Student: The target is a PIN domain-containing protein from Bacteroidales, and its site is a mostly helical surface with adjoining loops. The starting design is a 68-residue minibinder.

Target: MEIIVNDTNIFIDLHSIGLLDCLCELPYEIRTVDFVMAEISEPRQRGEMERLAAAGKIKVESFTPEELMEIVDEHSAVSGNLSIPDCSVCYYARKHGITLLTGDRQLRKYAEAEKLTVRGILFVFDELVAYSVVSSEVAAAKLKELYSINVRLPKSEIQRRIDLWDKAE

Starting binder: MKKEEKKKEEKEKIIKMLEKLEEKAKEMDGRRRDAVISFIRYIIYAMETGNLDQAEEIVKFLMKLVEN

Backbone model:
Amino acid sequence: MEIIVNDTNIFIDLHSIGLLDCLCELPYEIRTVDFVMAEISEPRQRGEMERLAAAGKIKVESFTPEELMEIVDEHSAVSGNLSIPDCSVCYYARKHGITLLTGDRQLRKYAEAEKLTVRGILFVFDELVAYSVVSSEVAAAKLKELYSINVRLPKSEIQRRIDLWDKAE
Amino acid sequence: MKKEEKKKEEKEKIIKMLEKLEEKAKEMDGRRRDAVISFIRYIIYAMETGNLDQAEEIVKFLMKLVEN
């Protein structure tokens, strides 16, 4: 299964808790688009993303002018607060029939209405544990750390995973 | 002319176009302005990663788009 990473914050969050390299150890092809890379302005975060791209661990896709026009047309037609980068990752995921990875509620709602498979950062944690990239103990600790930084995540879903992973040791 | 000097001239040309685009964006409503800014970041990213042909192609695309 291929996974496209939409949300700049997914990369930023994983980097902040030291799991960005772990994402790339999953048996998936991790892709993103130039619009997402362009949003990462912090030099250390950008540098880490560029390192992973240079190593072939993240593929950074570009758009032709024809594709850019289609993205602009879609952006103009959608209601709500979707950005051009949001529309670009949705366009890419739809065109290639791949999973969209985002933490943006508006983009998730739009993409699911378009029949795309959408996953968030908790899915990434689940996969890291399932493929034994990190232990249950490490996953629980890192999820606690993430929630301390990003309180917008669903508390009940976080607590459920922490309880499960602390018990499973 | 050296290869580095030609690339410097190409970058200066693109930067002038970006300055015009940024000025025009100040006259736009918030959503359209945010869209133009997203393209400007994309163009700058292409320049920073050495993809000057791509940056030039996209800046021309954006200039044409905002003229409509």

Tutor: Binder helices 2 and 3 cover a hydrophobic patch formed by target F35, L68, V72 and I84. Each trial is compared with the parent, the best design so far. All structures and effects on binding here are computed, not measured.

Student: Binder R31 hydrogen-bonds to the backbone of target H75 and L82, while binder Y45 lies against target D34, M37, A38 and R46 and bonds to E50. Is R31K with Y45W beneficial, detrimental or neutral?

Tutor: Neutral, by prediction. K31 bonds to the backbone of target H75, S76 and V78, and W45 keeps D34, M37 and A38 but loses R46 and E50. Similar chemistry probably does a similar job.

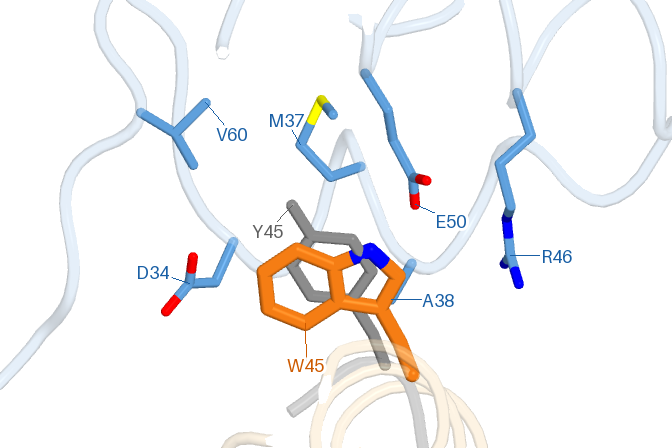
Y45W near target M37, R46 and E50, with the old side chain gray, the new one orange and target residues blue. Only one of the repeated predictions is pictured each time, with dashes for its possible hydrogen bonds; the text counts only contacts that most of the models share.

Student: Binder S38 rests on target I84 and P85, and binder R41 on target A38. Would I regret ordering R31T, S38N and R41I?

Tutor: Probably; predicted binding gets worse. N38 and I41 keep those partners, but T31 bonds only to the backbone of target G80. Its shorter reach may be responsible, though no replacement is isolated.

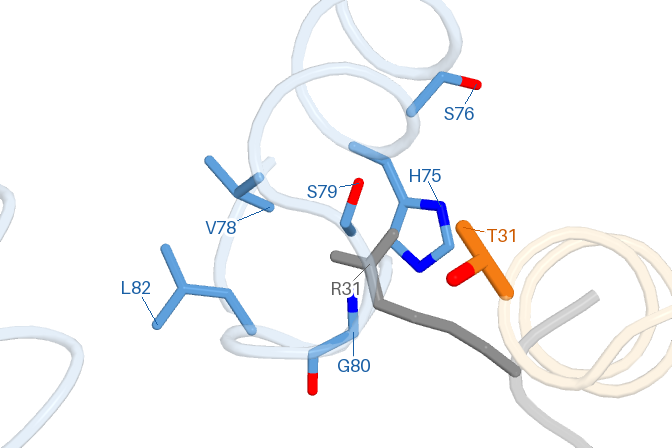
R31T near target H75, G80 and L82.

Student: Binder I58 touches target L68, and binder F61 covers target L68, M69 and V72. Is I58W with F61L likely to harm binding?

Tutor: Yes, a large loss is predicted. W58 adds target P65, but L61 only grazes M69, and binder E57 and L65 lose their contacts. Redistributing bulk may unseat helix 3.

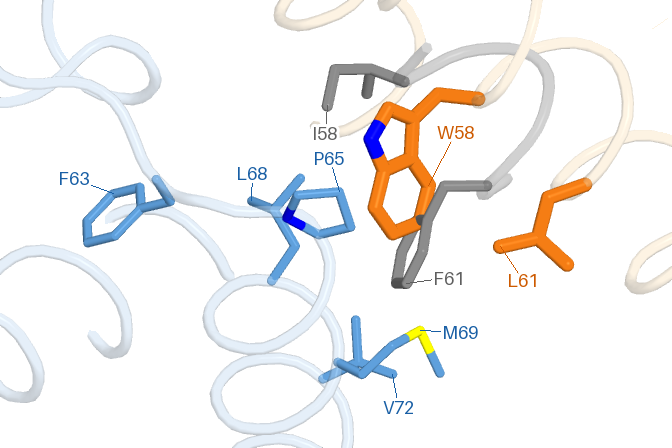
I58W and F61L near target P65, L68, M69 and V72.

Student: Binder F39 spans the whole hydrophobic patch, while binder E57 and L65 touch target P65 and V72, respectively. Which way does binding move with F39L, E57D and L65N?

Tutor: Sharply downward, in the model. L39 reaches only target F35, and D57 and N65 make no lasting contact. Much of the hydrophobic core seems to go uncovered.

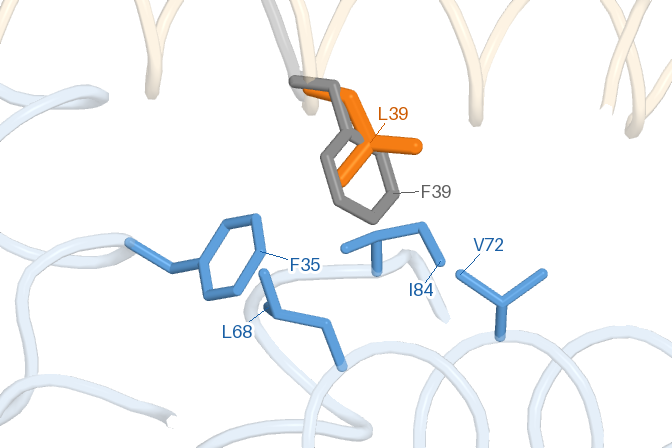
F39L near target F35, L68, V72 and I84.

Student: Is F39L predicted to improve on the parent when paired with R41H, at the position beside target A38?

Tutor: No, it is a large step backward. L39 again keeps only target F35, and H41 just brushes A38. Losing the broad aromatic ring is the likely shared cause, although F39L is not tried alone.

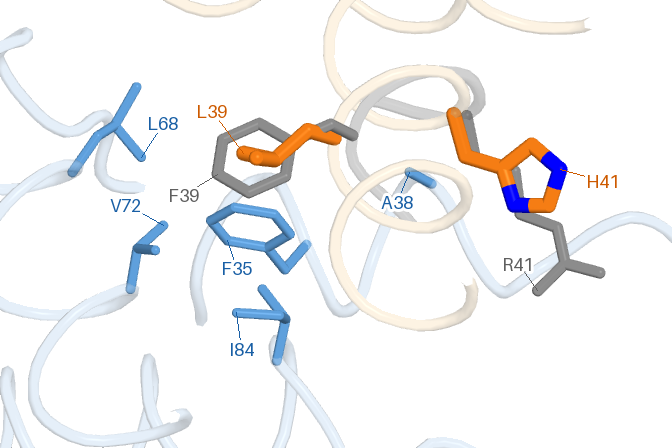
F39L and R41H near target F35, A38 and V72.

Student: F39E, Y45F and E57Y alter the residues on the target's hydrophobic patch, E50 and P65, respectively. Which label fits?

Tutor: Strongly detrimental, by prediction. No reliable bound arrangement emerges, so contacts cannot explain it. Burying a charge in that patch is plausibly costly.

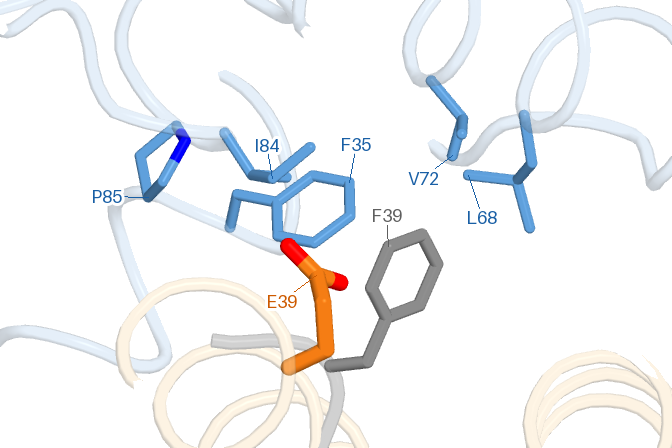
F39E, overlaid on the parent's pose, near target F35, L68 and I84.

Student: Binder Q54 hydrogen-bonds to target D34 and S62. Would I regret Q54P with Y45V and F61Y, which change the rings on target M37 and M69?

Tutor: Probably; computed binding is far worse, and the binder cannot be placed with confidence. Proline may disrupt helix 3, but the other replacements could also matter.

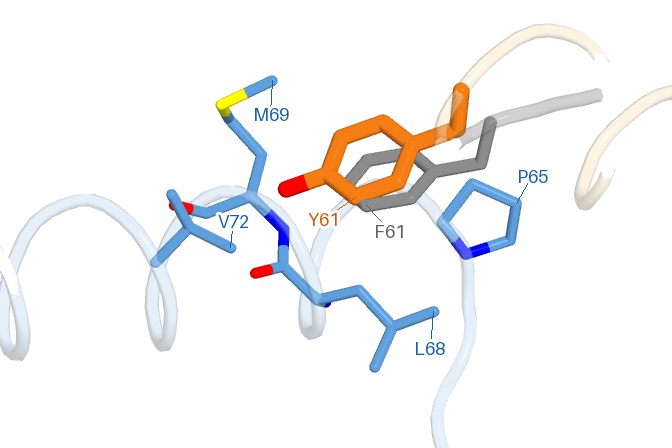
F61Y, overlaid on the parent's pose, near target L68, M69 and V72.

Student: S38F, F39W and F61K all replace residues touching the hydrophobic patch. Are they likely to be harmful?

Tutor: Yes, they are expected to be very harmful. The pose is too uncertain to read contacts from. The bigger rings may crowd the patch, while lysine brings it a charge.

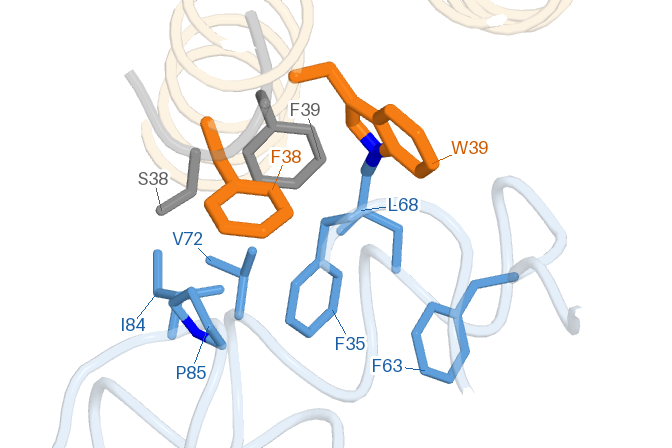
F39W and S38F near target F35, I84 and P85.

Student: Binder S38 sits on target I84 and P85, whereas binder A46 has no stable contact. In which direction do S38D and A46H move binding?

Tutor: Upward: predicted binding improves, and this becomes the parent. D38 keeps both partners and hydrogen-bonds to the backbone of target I84, where a carboxylate plausibly suits the exposed amide at a helix start. H46 reaches target D34 and bonds to it, as does binder Y42. Either replacement could supply the gain.

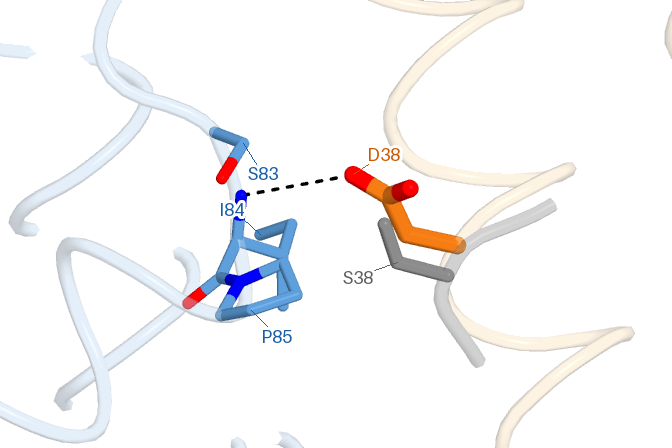
S38D near target S83, I84 and P85.

Student: Binder Y42 now touches target D34 and F35, binder Q54 only skims the target, and binder I15 has no regular partner there. Are I15E, Y42V and Q54K a predicted improvement?

Tutor: Yes, and all three carry forward. V42 gives up the hydrogen bond but fits against target D34, F35 and A38. K54 lies along target S62 and bonds to the F63 backbone, while E15 stays out of the interface. Valine's compact fit or lysine's reach may explain it.

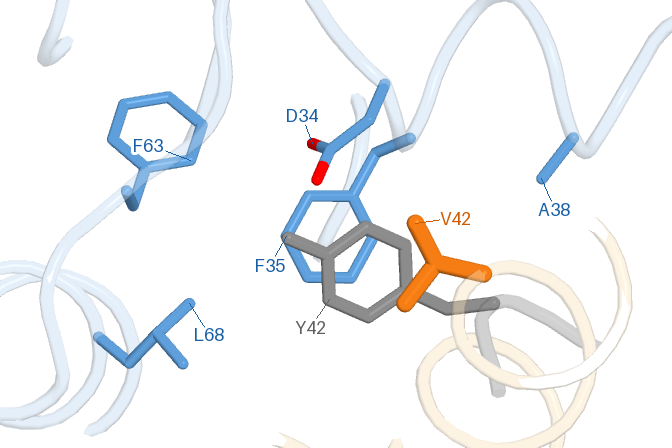
Y42V near target D34, F35 and A38.

Student: Alongside those V42 and K54 contacts, binder F61 now covers target P65, L68, M69 and V72. How would you label V42S, K54N and F61Q?

Tutor: Detrimental, in the prediction. S42 keeps only target F35, N54 hardly reaches S62, and Q61 loses M69 and V72. Smaller or more polar side chains probably cover this surface less well.

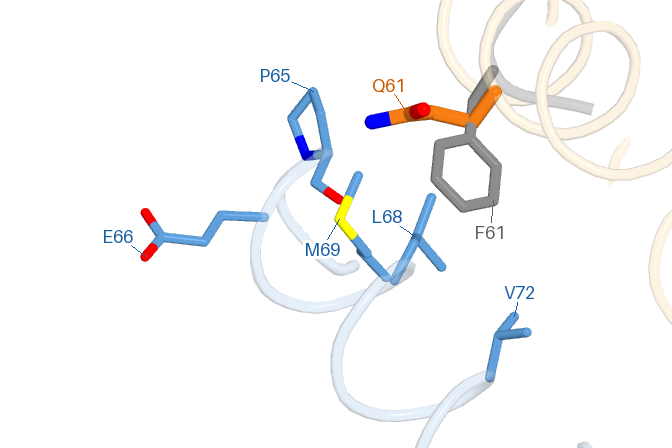
F61Q near target P65, L68, M69 and V72.

Student: Binder E9 has no lasting contact, and binder Y45 rests on target D34, M37 and A38. Would I regret E9I with Y45W?

Tutor: Not really; modelled binding is about unchanged, so the parent stays. I9 gains no partner. W45 adds target V60 and a bond to E50, so extra contacts need not bring a gain.

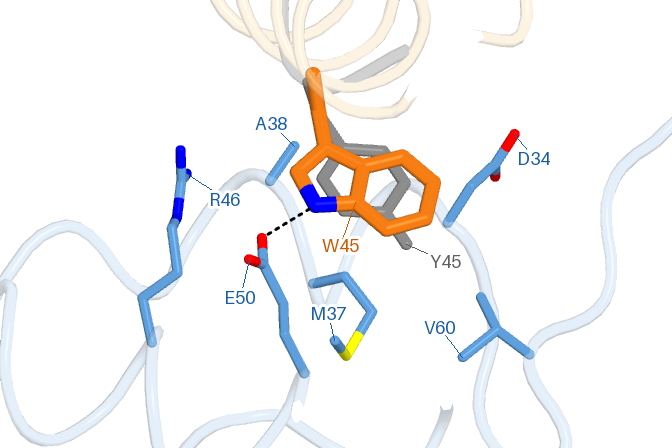
Y45W near target M37, E50 and V60.

Student: Binder R31 now bonds to target H75 and the backbone of H75, G80 and L82, and binder A35 touches target I84. Is R31K with A35M likely to hurt?

Tutor: No, it is predicted to be neutral. K31 bonds to the backbone of target H75 and V78, and M35 adds V72. There seems to be room for methionine but no need for it.

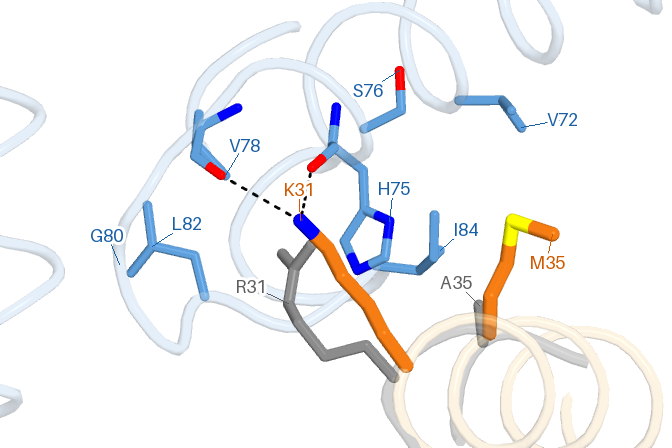
R31K and A35M near target V72, H75 and I84.

Student: Binder E48 forms a salt bridge with target R46, and binder N68 lacks a stable contact. Which way do R31K, E48D and N68Q shift binding?

Tutor: No clear shift is predicted. K31 again holds target H75 and V78, Q68 stays free, and the shorter D48 loses the salt bridge, which apparently contributes little.

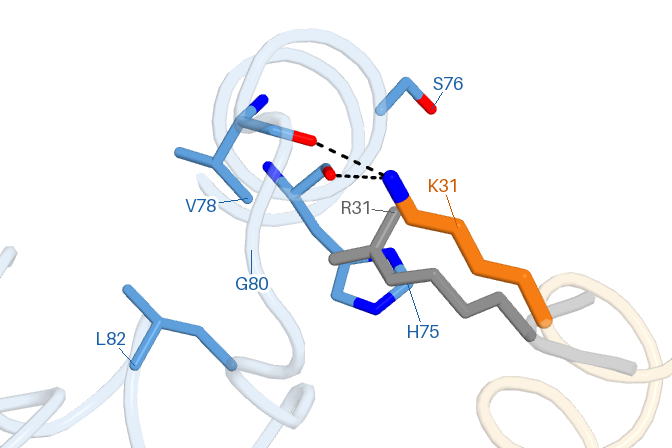
R31K near target H75, V78 and G80.

Student: Binder I58 leans on target L68. Is R31K with I58V predicted to beat the parent?

Tutor: No, they are roughly equal. K31 behaves as before, and V58 still touches target L68, so a slightly smaller branched side chain seems sufficient.

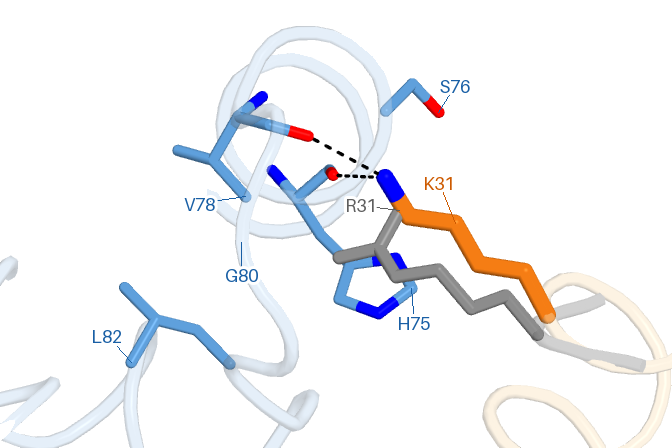
R31K near target H75, S76 and L82.

Student: Which label does R31K with Y45W get on this parent, where the old residues face target H75 and M37?

Tutor: Neutral, as computed. K31 bonds to the backbone of target H75 and V78, and W45 keeps tyrosine's packing and bonds to target E50. Either ring appears to serve.

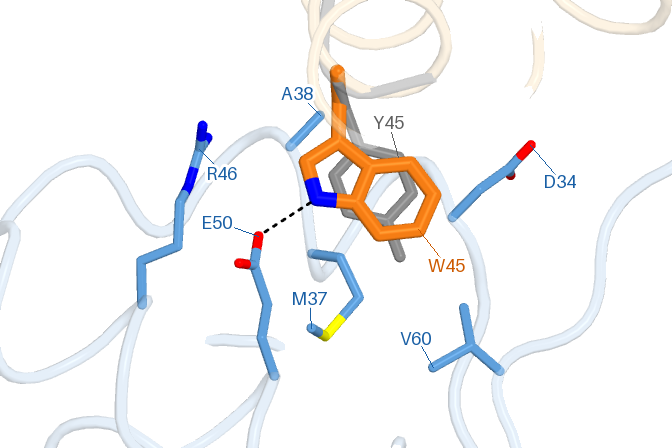
Y45W near target D34, M37, A38 and E50.

Student: Would I regret combining A35M and E48D, at the contacts with target I84 and R46?

Tutor: Not really; expected binding is about the same. M35 adds target V72, while the salt bridge and binder L65's contact with target M69 disappear. These changes may be minor or may cancel.

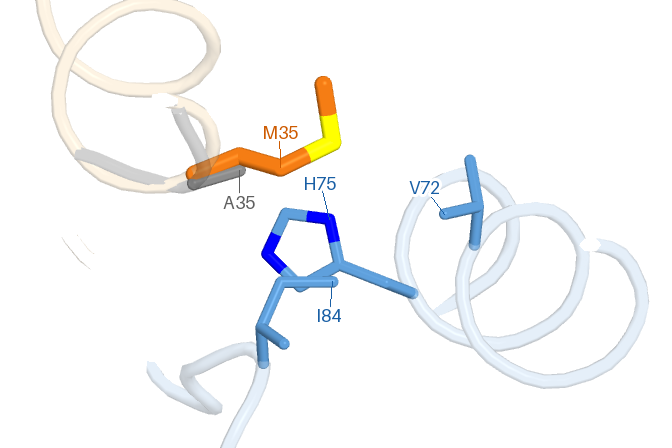
A35M near target V72, H75 and I84.

Student: Which design is best overall?

Tutor: The one carrying I15E, S38D, Y42V, A46H and Q54K. It is predicted to bind better than the start, with a confidently modelled interface.

Final binder: MKKEEKKKEEKEKIEKMLEKLEEKAKEMDGRRRDAVIDFIRVIIYHMETGNLDKAEEIVKFLMKLVEN

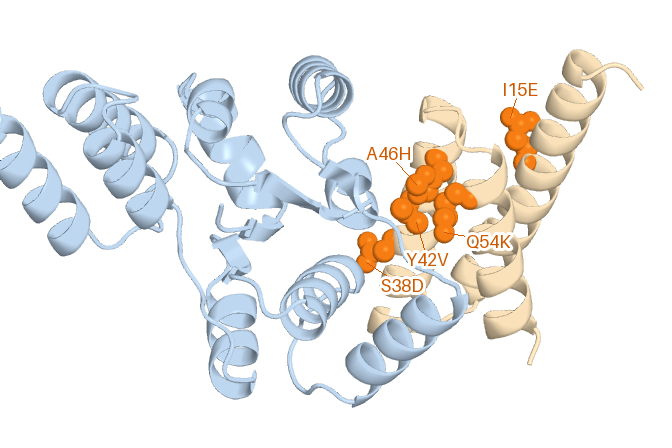
The final complex, with the target pale blue, the binder pale orange and side chains that differ from the start as orange spheres.

Student: What does this target want from a binder?

Tutor: The predictions favor phenylalanines at binder positions 39 and 61 over the hydrophobic patch, supported by nonpolar residues at 35, 58 and 65. Around that core, they favor arginine or lysine at 31 for the backbone near target H75, and tyrosine or tryptophan at 45 over target M37.

They also favor two sets of changes, each judged only as a group. One is binder D38 by target I84 with binder H46 bonding to target D34, although D38's backbone bond is absent from the final model. The other is a compact V42 and a long K54 reaching target F63, introduced alongside E15.

The salt bridge from binder 48 looks dispensable. Judging from combined replacements, avoid shrinking or charging 39 and 61, crowding the core with larger rings, shortening 31 to threonine, or putting proline in helix 3.